# Fitting a nanobody to a helical face of VapC

How do you grip a surface made mostly of helices, where small and medium nonpolar side chains lie among a few polar groups? Nonpolar patches need a close match in shape, while any polar group we cover needs compensation for the water it loses. This is the problem posed by our target, the ribonuclease VapC from Streptosporangiales.

The target sequence: MIIDSSAIIAVINGEPEAIPFAHTIAANVCRISAVNYVEAAIVADNRGEAIRTAFDTLIDEMGLIIEPVTPHQARIARRAYQTYGKGNNSKAKLNMGDCFAYALAKDLDQPLLFKGEDFPHTDITPAQP

Our starting nanobody: AVQLQASGGGFVQPGGSLRLSCAASGFLFSIWDMNWFRQAPGKEREFVSEILFVDGSTYYADSVKGRFTISRDNSKNTVYLQMNSLRAEDTATYYCAKPKGLRRPPNRPFYWGQGTQVTVSS

This is the structural model for those sequences.
């Protein structure tokens, strides 16, 4: 199962989705793009020392595999932005970070765990909580 | 760093009650299952109770069912163990515990608190 930064951010922010997302992560072998890891880390770092410490503990203990970006994934991400990108009149309105989550999910043929309305307008398979 | 501070232990007569508390810090308390274990002198540490984060479901060792109640307060980052109808065989050091990972492997590793002594004697 591939994790988008939006799902990690929901957990660290304590949003209503935090509990079902953590439960789904616990039940699966989970991977995140290095790009999406950094996106989530920046959000945690901006929330102060207590949240940063809790985020580091969470990442260490999730068993989350941080995946490097391959050239193949970079090409998939480029095509995803062309098709679903924010600036291309797409209903999906994917940003650059979303495109790397999309690319990892497509490359590994796995469902994506996310929050929000952008990915439902793509051909990505959503992970079920 | 994960910190677990158990308190509320003491000396009590058989049939008495105690309430243990465990204050937690260094992790997102609300998304972790929490556990109580105990260890009597000369015995292995044994499971007492678990409370799940997902729905608050509770589980108990057969030896404590109906007498002990685990609960949690996510706003205080605290897990509790209400112990009623205490018996001499409940004498042990009680540990609160946090799993080391969100996954549930067969021999699930835990972080352990400092423990609190419960002594039940006439």

Numbering runs sequentially along each chain, without an antibody scheme. All structures and binding effects here are model predictions, not experimental findings. Each round mutates the best design so far, within the binder's loops CDR1, CDR2 and CDR3.

## CDR1 beside the target's Ile19

In round one, assuming the binder acquires Ser30 to Phe, the complex is predicted to be more stable. Serine only grazes the target's Ile19, whereas the phenyl ring lies against Gly14, Ala18 and Ile19. Glycine and alanine probably leave room for a broad ring to settle and bury nonpolar surface. The binder's Arg103 also gains contact with the target's Val29. We carry Phe30 forward.

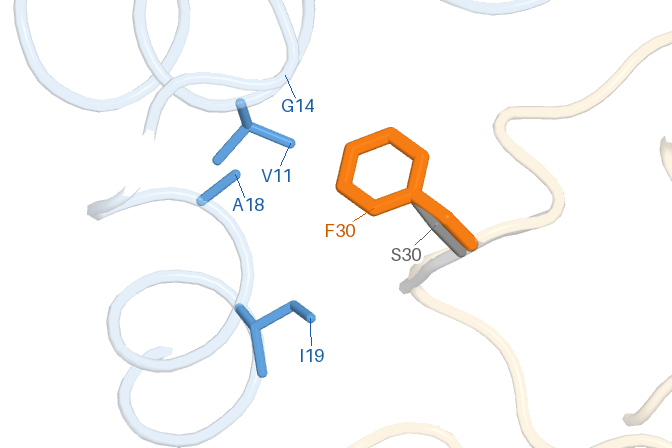
Ser30 to Phe, with the old side chain gray, the new one orange, and target residues Val11, Gly14, Ala18 and Ile19 blue. Dashes in these pictures mark polar contacts in a single prediction; the text goes by what most predictions agree on, which may be fewer bonds.

## The charged side chains of CDR3

In round two, the Lys98 to Tyr mutation reduces predicted affinity. Lysine forms a salt bridge with the target's Glu61, which the uncharged tyrosine hardly reaches. The binder's Tyr111 also loses its hydrogen bond to that glutamate, and its Arg103 lets go of the target's Asn28 and Val29. We keep lysine.

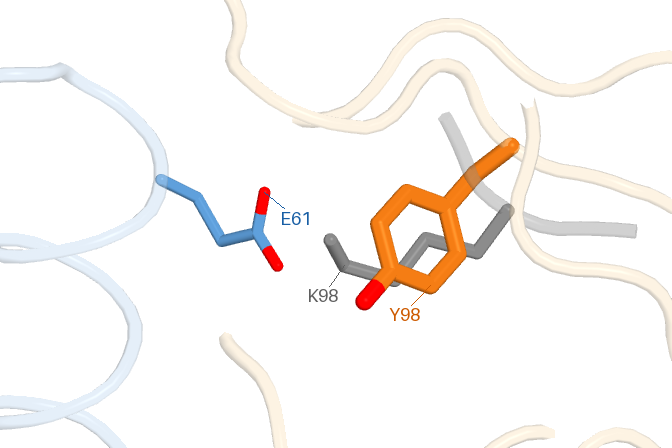
Lys98 to Tyr beside the target's Glu61.

With Arg103 to Val, in round three, binding is expected to decrease relative to the best design so far. Arginine hydrogen-bonds to the backbone of the target's Asn28 and rests against Val29. Valine, short and with no side-chain donor, merely brushes the target's Ala26. Reach and hydrogen bonding both seem useful, and arginine stays.

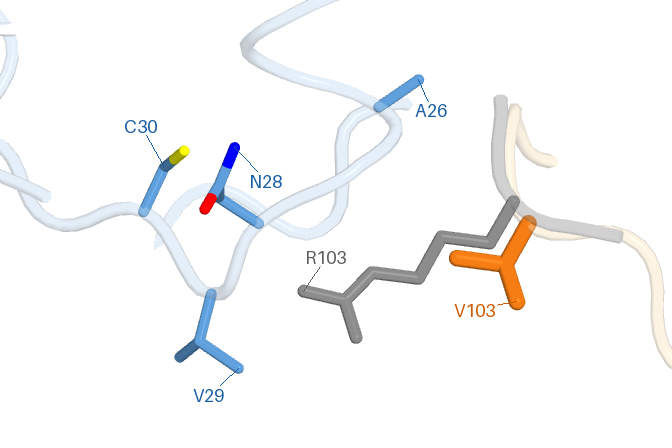
Arg103 to Val near target residues Ala26, Asn28, Val29 and Cys30.

In round four, Lys98 to Asn makes the modelled interaction far weaker than that of the best design so far. The binder cannot be placed reliably, so we have no new contacts to read. Like tyrosine, asparagine lacks the charge to pair with the target's Glu61, though that alone doesn't explain its larger penalty. Lysine stays.

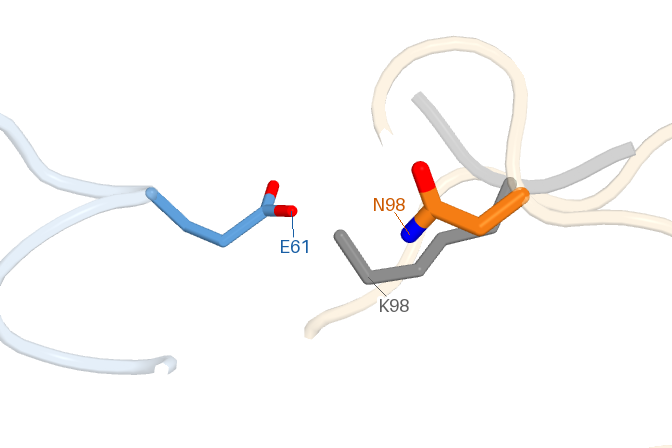
Lys98 to Asn beside the target's Glu61.

## The nonpolar contacts of CDR1 and CDR2

If the binder acquires Ile31 to Trp, as in round five, the complex is predicted to be far less stable. Isoleucine sits against the target's Ala22, and the tryptophan variant has no trustworthy bound structure. The large indole may simply not fit, so we retain isoleucine.

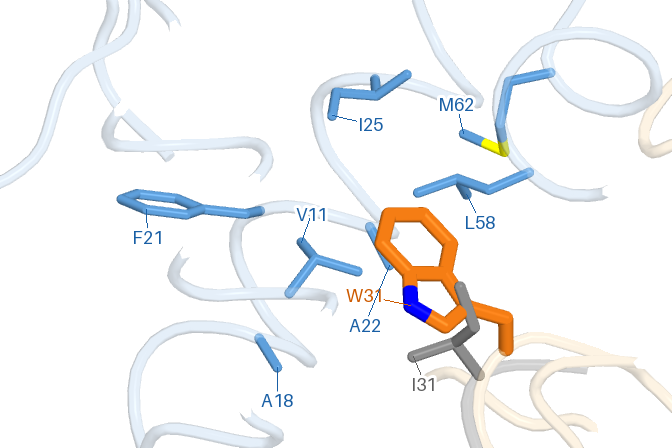
Ile31 to Trp among target residues including Val11, Ala18, Ala22 and Ile25.

Round six pairs Leu28 to Val with Phe53 to Val, and together they reduce computed affinity. Val28 keeps leucine's contacts with the target's Ala54 and Leu58. Phe53, however, spans the target's Ile19, Ala22 and His23, and valine reaches only Ile19.

Elsewhere, the binder's Val54 leaves the target's His23, and hydrogen bonds to the target backbone at Glu61 and Asn28 disappear, despite new packing against Val11 and Ala22. Losing the ring is a plausible cause, but we cannot separate the mutations. Neither is kept.

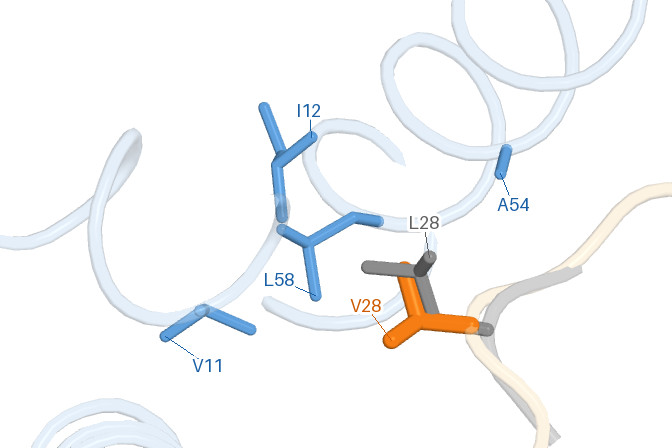
Leu28 to Val near target residues Val11, Ile12, Ala54 and Leu58.

## Binder position 30 and the CDR3 prolines

Once we combine Phe30 to Ser with Pro106 to Ala, in round seven, binding is expected to decrease. The ring's packing against the target's Gly14, Ala18 and Ile19 shrinks to a light touch on Ile19, although the binder's Arg103 gains contact with the target's Ala26. Neither residue at 106 engages the target consistently. We discard the pair.

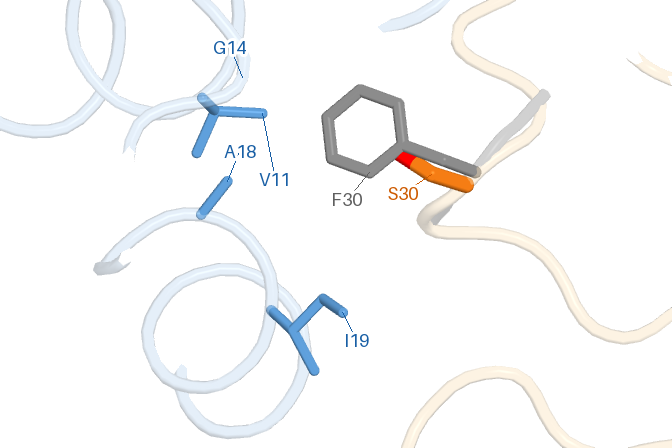
Phe30 to Ser beside target residues Gly14, Ala18 and Ile19.

In round eight, Phe30 to Ser with Pro109 to Glu makes the predicted interaction weaker than that of the best design so far. The same packing is lost, and position 109 has no lasting contact before or after. Given round one, removing the ring could account for both setbacks, leaving the effects of the proline mutations unknown. This pair also goes.

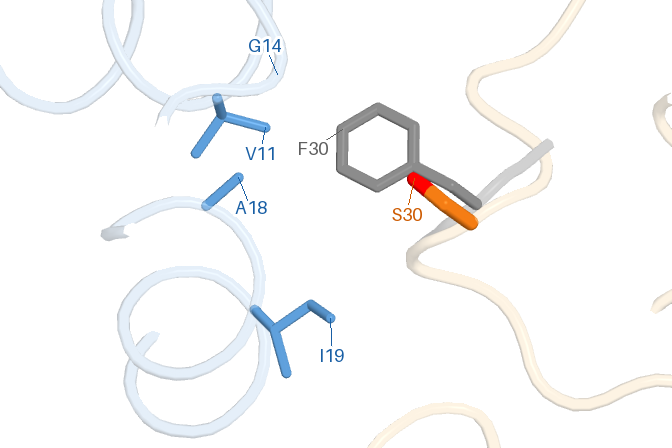
Phe30 to Ser with target residues Val11, Gly14, Ala18 and Ile19.

## Around the target's Glu61 and Thr57

In round nine, assuming the binder acquires Trp32 to Tyr and Leu102 to Ile, the modelled complex is more stable. Tryptophan simply leans on the target's Glu61, while tyrosine keeps that contact and adds a hydrogen bond. Ile102 preserves leucine's packing against the target's Ala26 and Met62, along with its backbone-to-backbone hydrogen bond to Glu61, and also reaches Ile25.

Meanwhile, the binder's Arg103 trades contact with the target's Val29 for packing and a backbone hydrogen bond at Ala26. The binder's Tyr111 loses its hydrogen bond to the glutamate, so Tyr32 may be taking over that role. Either mutation could supply the gain, and we carry both forward.

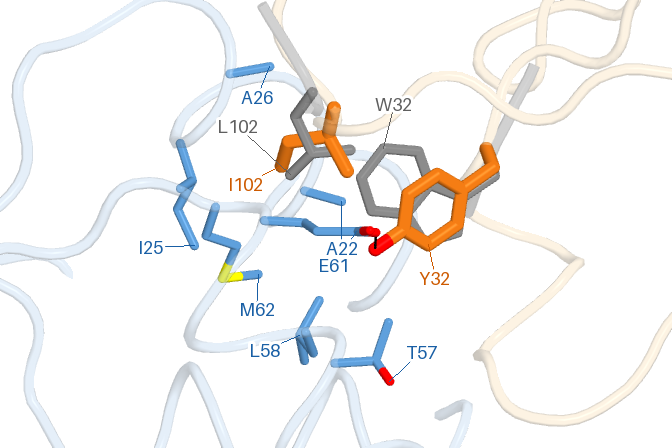
Leu102 to Ile and Trp32 to Tyr with target residues including Ile25, Ala26, Glu61 and Met62.

In round ten, the Gly26 to Arg and Phe27 to Gly mutations sharply reduce predicted affinity. Beforehand, Gly26 makes a backbone hydrogen bond to the target's Thr57, and Phe27 skims the target's Ala54 and Thr57. Afterward, no dependable arrangement emerges. Glycine permits unusual backbone angles, so moving it may reshape the loop. We keep neither change.

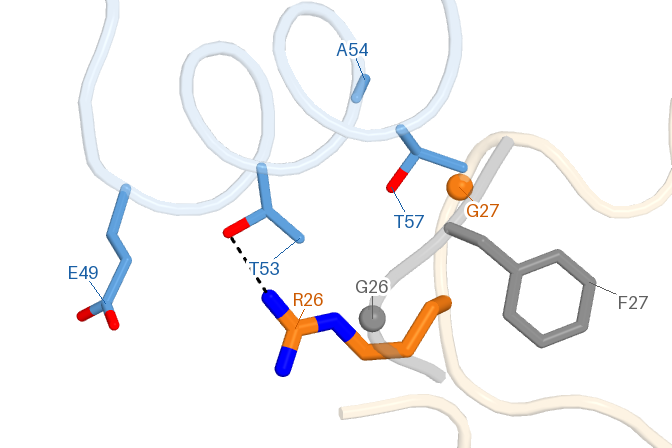
Gly26 to Arg and Phe27 to Gly near target residues Glu49, Thr53, Ala54 and Thr57.

With Phe27 to Met, in round eleven, binding is expected to decrease. Methionine retains a faint contact with the target's Ala54 and loses the one with Thr57. Such marginal contacts explain little, though the ring might help support the loop. Phenylalanine stays.

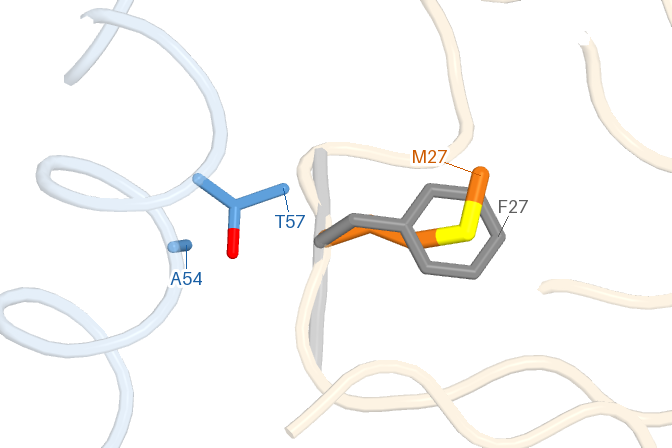
Phe27 to Met beside the target's Ala54 and Thr57.

In round twelve, Phe27 to Tyr makes the computed interaction neither appreciably stronger nor weaker. Both rings just brush the target's Ala54 and Thr57. Set beside methionine, this suggests that an aromatic ring is useful and the hydroxyl adds little. We continue with phenylalanine.

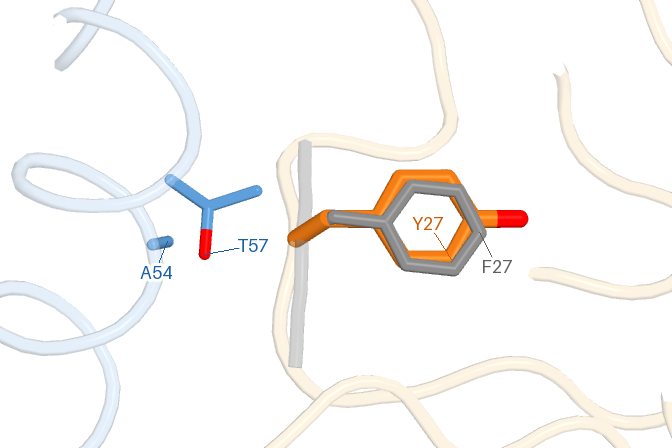
Phe27 to Tyr beside the target's Ala54 and Thr57.

If the binder acquires Gly26 to Ala and Tyr32 to Gln, as in round thirteen, the complex is predicted to be far less stable. The original residues hydrogen-bond to the target's Thr57 and Glu61 respectively, and the variant's placement is too uncertain to say what survives. Both rounds that replace Gly26 fare badly, but neither isolates it. We retain glycine and tyrosine.

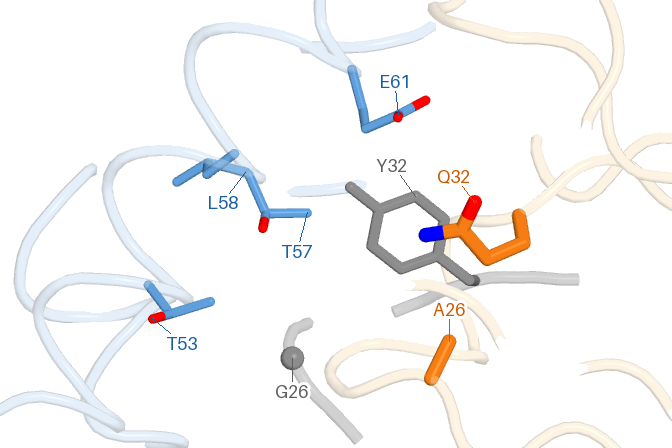
Tyr32 to Gln and Gly26 to Ala near target residues Thr53, Thr57, Leu58 and Glu61.

## Packing across the target's helices

In round fourteen, the Phe30 to Met and Pro99 to Asn mutations greatly reduce modelled affinity. Methionine holds the target's Ile19 but gives up Gly14 and Ala18, and the binder's Ile102 loses the target's Ile25. Position 99 scarcely meets the target's Glu61 either way. A flexible chain may cover the patch poorly, and removing proline may loosen CDR3, but we cannot apportion the loss. Both mutations are dropped.

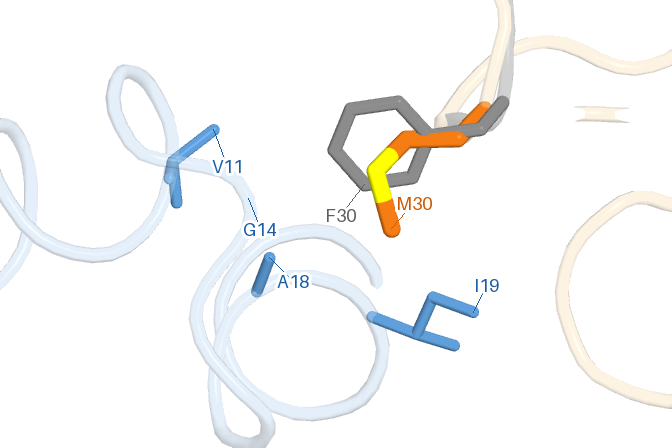
Phe30 to Met with target residues Val11, Gly14, Ala18 and Ile19.

With Ile102 to Phe, in round fifteen, binding is expected to stay about level with the best design so far. The ring keeps the target's Ala26 and Met62 and adds packing against Leu58 and Glu61, but loses Ile25 and the backbone hydrogen bond. The binder's Arg103 also stops resting against the target's Ala26. Gains and losses seem to cancel, and isoleucine stays.

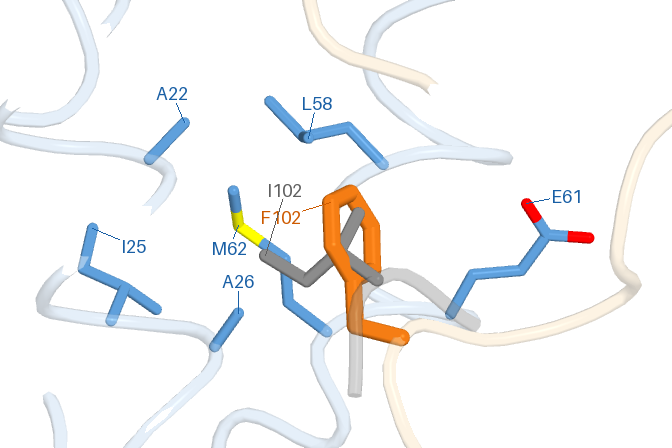
Ile102 to Phe among target residues including Ile25, Ala26, Leu58, Glu61 and Met62.

In round sixteen, Leu28 to Ile makes the predicted interaction stronger than that of the best design so far. At this stage leucine contacts the target's Val11 and Ala54. Isoleucine keeps only Ala54, while the binder's Ile31 picks up the target's Val11. Branching nearer the backbone may help the loop settle, but the contacts don't clearly explain the gain. We keep Ile28.

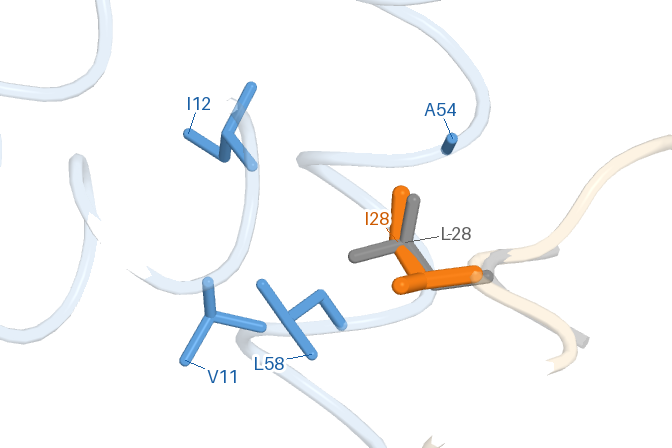
Leu28 to Ile near target residues Val11, Ile12, Ala54 and Leu58.

## The whole interface

The best design overall combines Leu28 to Ile, Ser30 to Phe, Trp32 to Tyr and Leu102 to Ile. It is predicted to bind far better than the starting nanobody, with moderate confidence in the modelled interface.

Its sequence: AVQLQASGGGFVQPGGSLRLSCAASGFIFFIYDMNWFRQAPGKEREFVSEILFVDGSTYYADSVKGRFTISRDNSKNTVYLQMNSLRAEDTATYYCAKPKGIRRPPNRPFYWGQGTQVTVSS

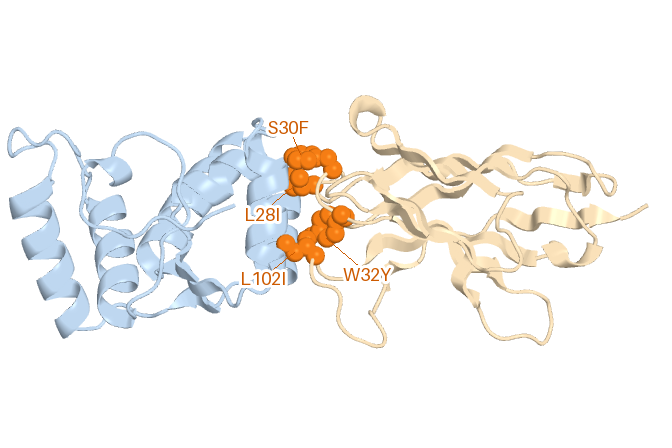
The final complex, with the target pale blue, the binder pale orange, and side chains that differ from the start as orange spheres.

So what does this target want? The predictions favor well-fitted nonpolar side chains over its helices. That means a ring at binder position 30 covering the target's Gly14, Ala18 and Ile19, with isoleucines at binder positions 28 and 31. The binder's Phe53 and Val54 cover the area around the target's His23. Binder position 102 accepts isoleucine or phenylalanine, and position 27 accepts phenylalanine or tyrosine.

They also favor specific polar partners: the binder's Lys98 and Tyr32 for the target's Glu61, and its long Arg103 for the target backbone at Ile25, Ala26, Asn28 and Met62.

In the binder, the predictions argue against losing the charge at 98, shortening 103 to valine, enlarging 31 to tryptophan, or giving up the rings at 27 and 30. More tentatively, since these changes come only in pairs, they discourage replacing Gly26 or shrinking Phe53.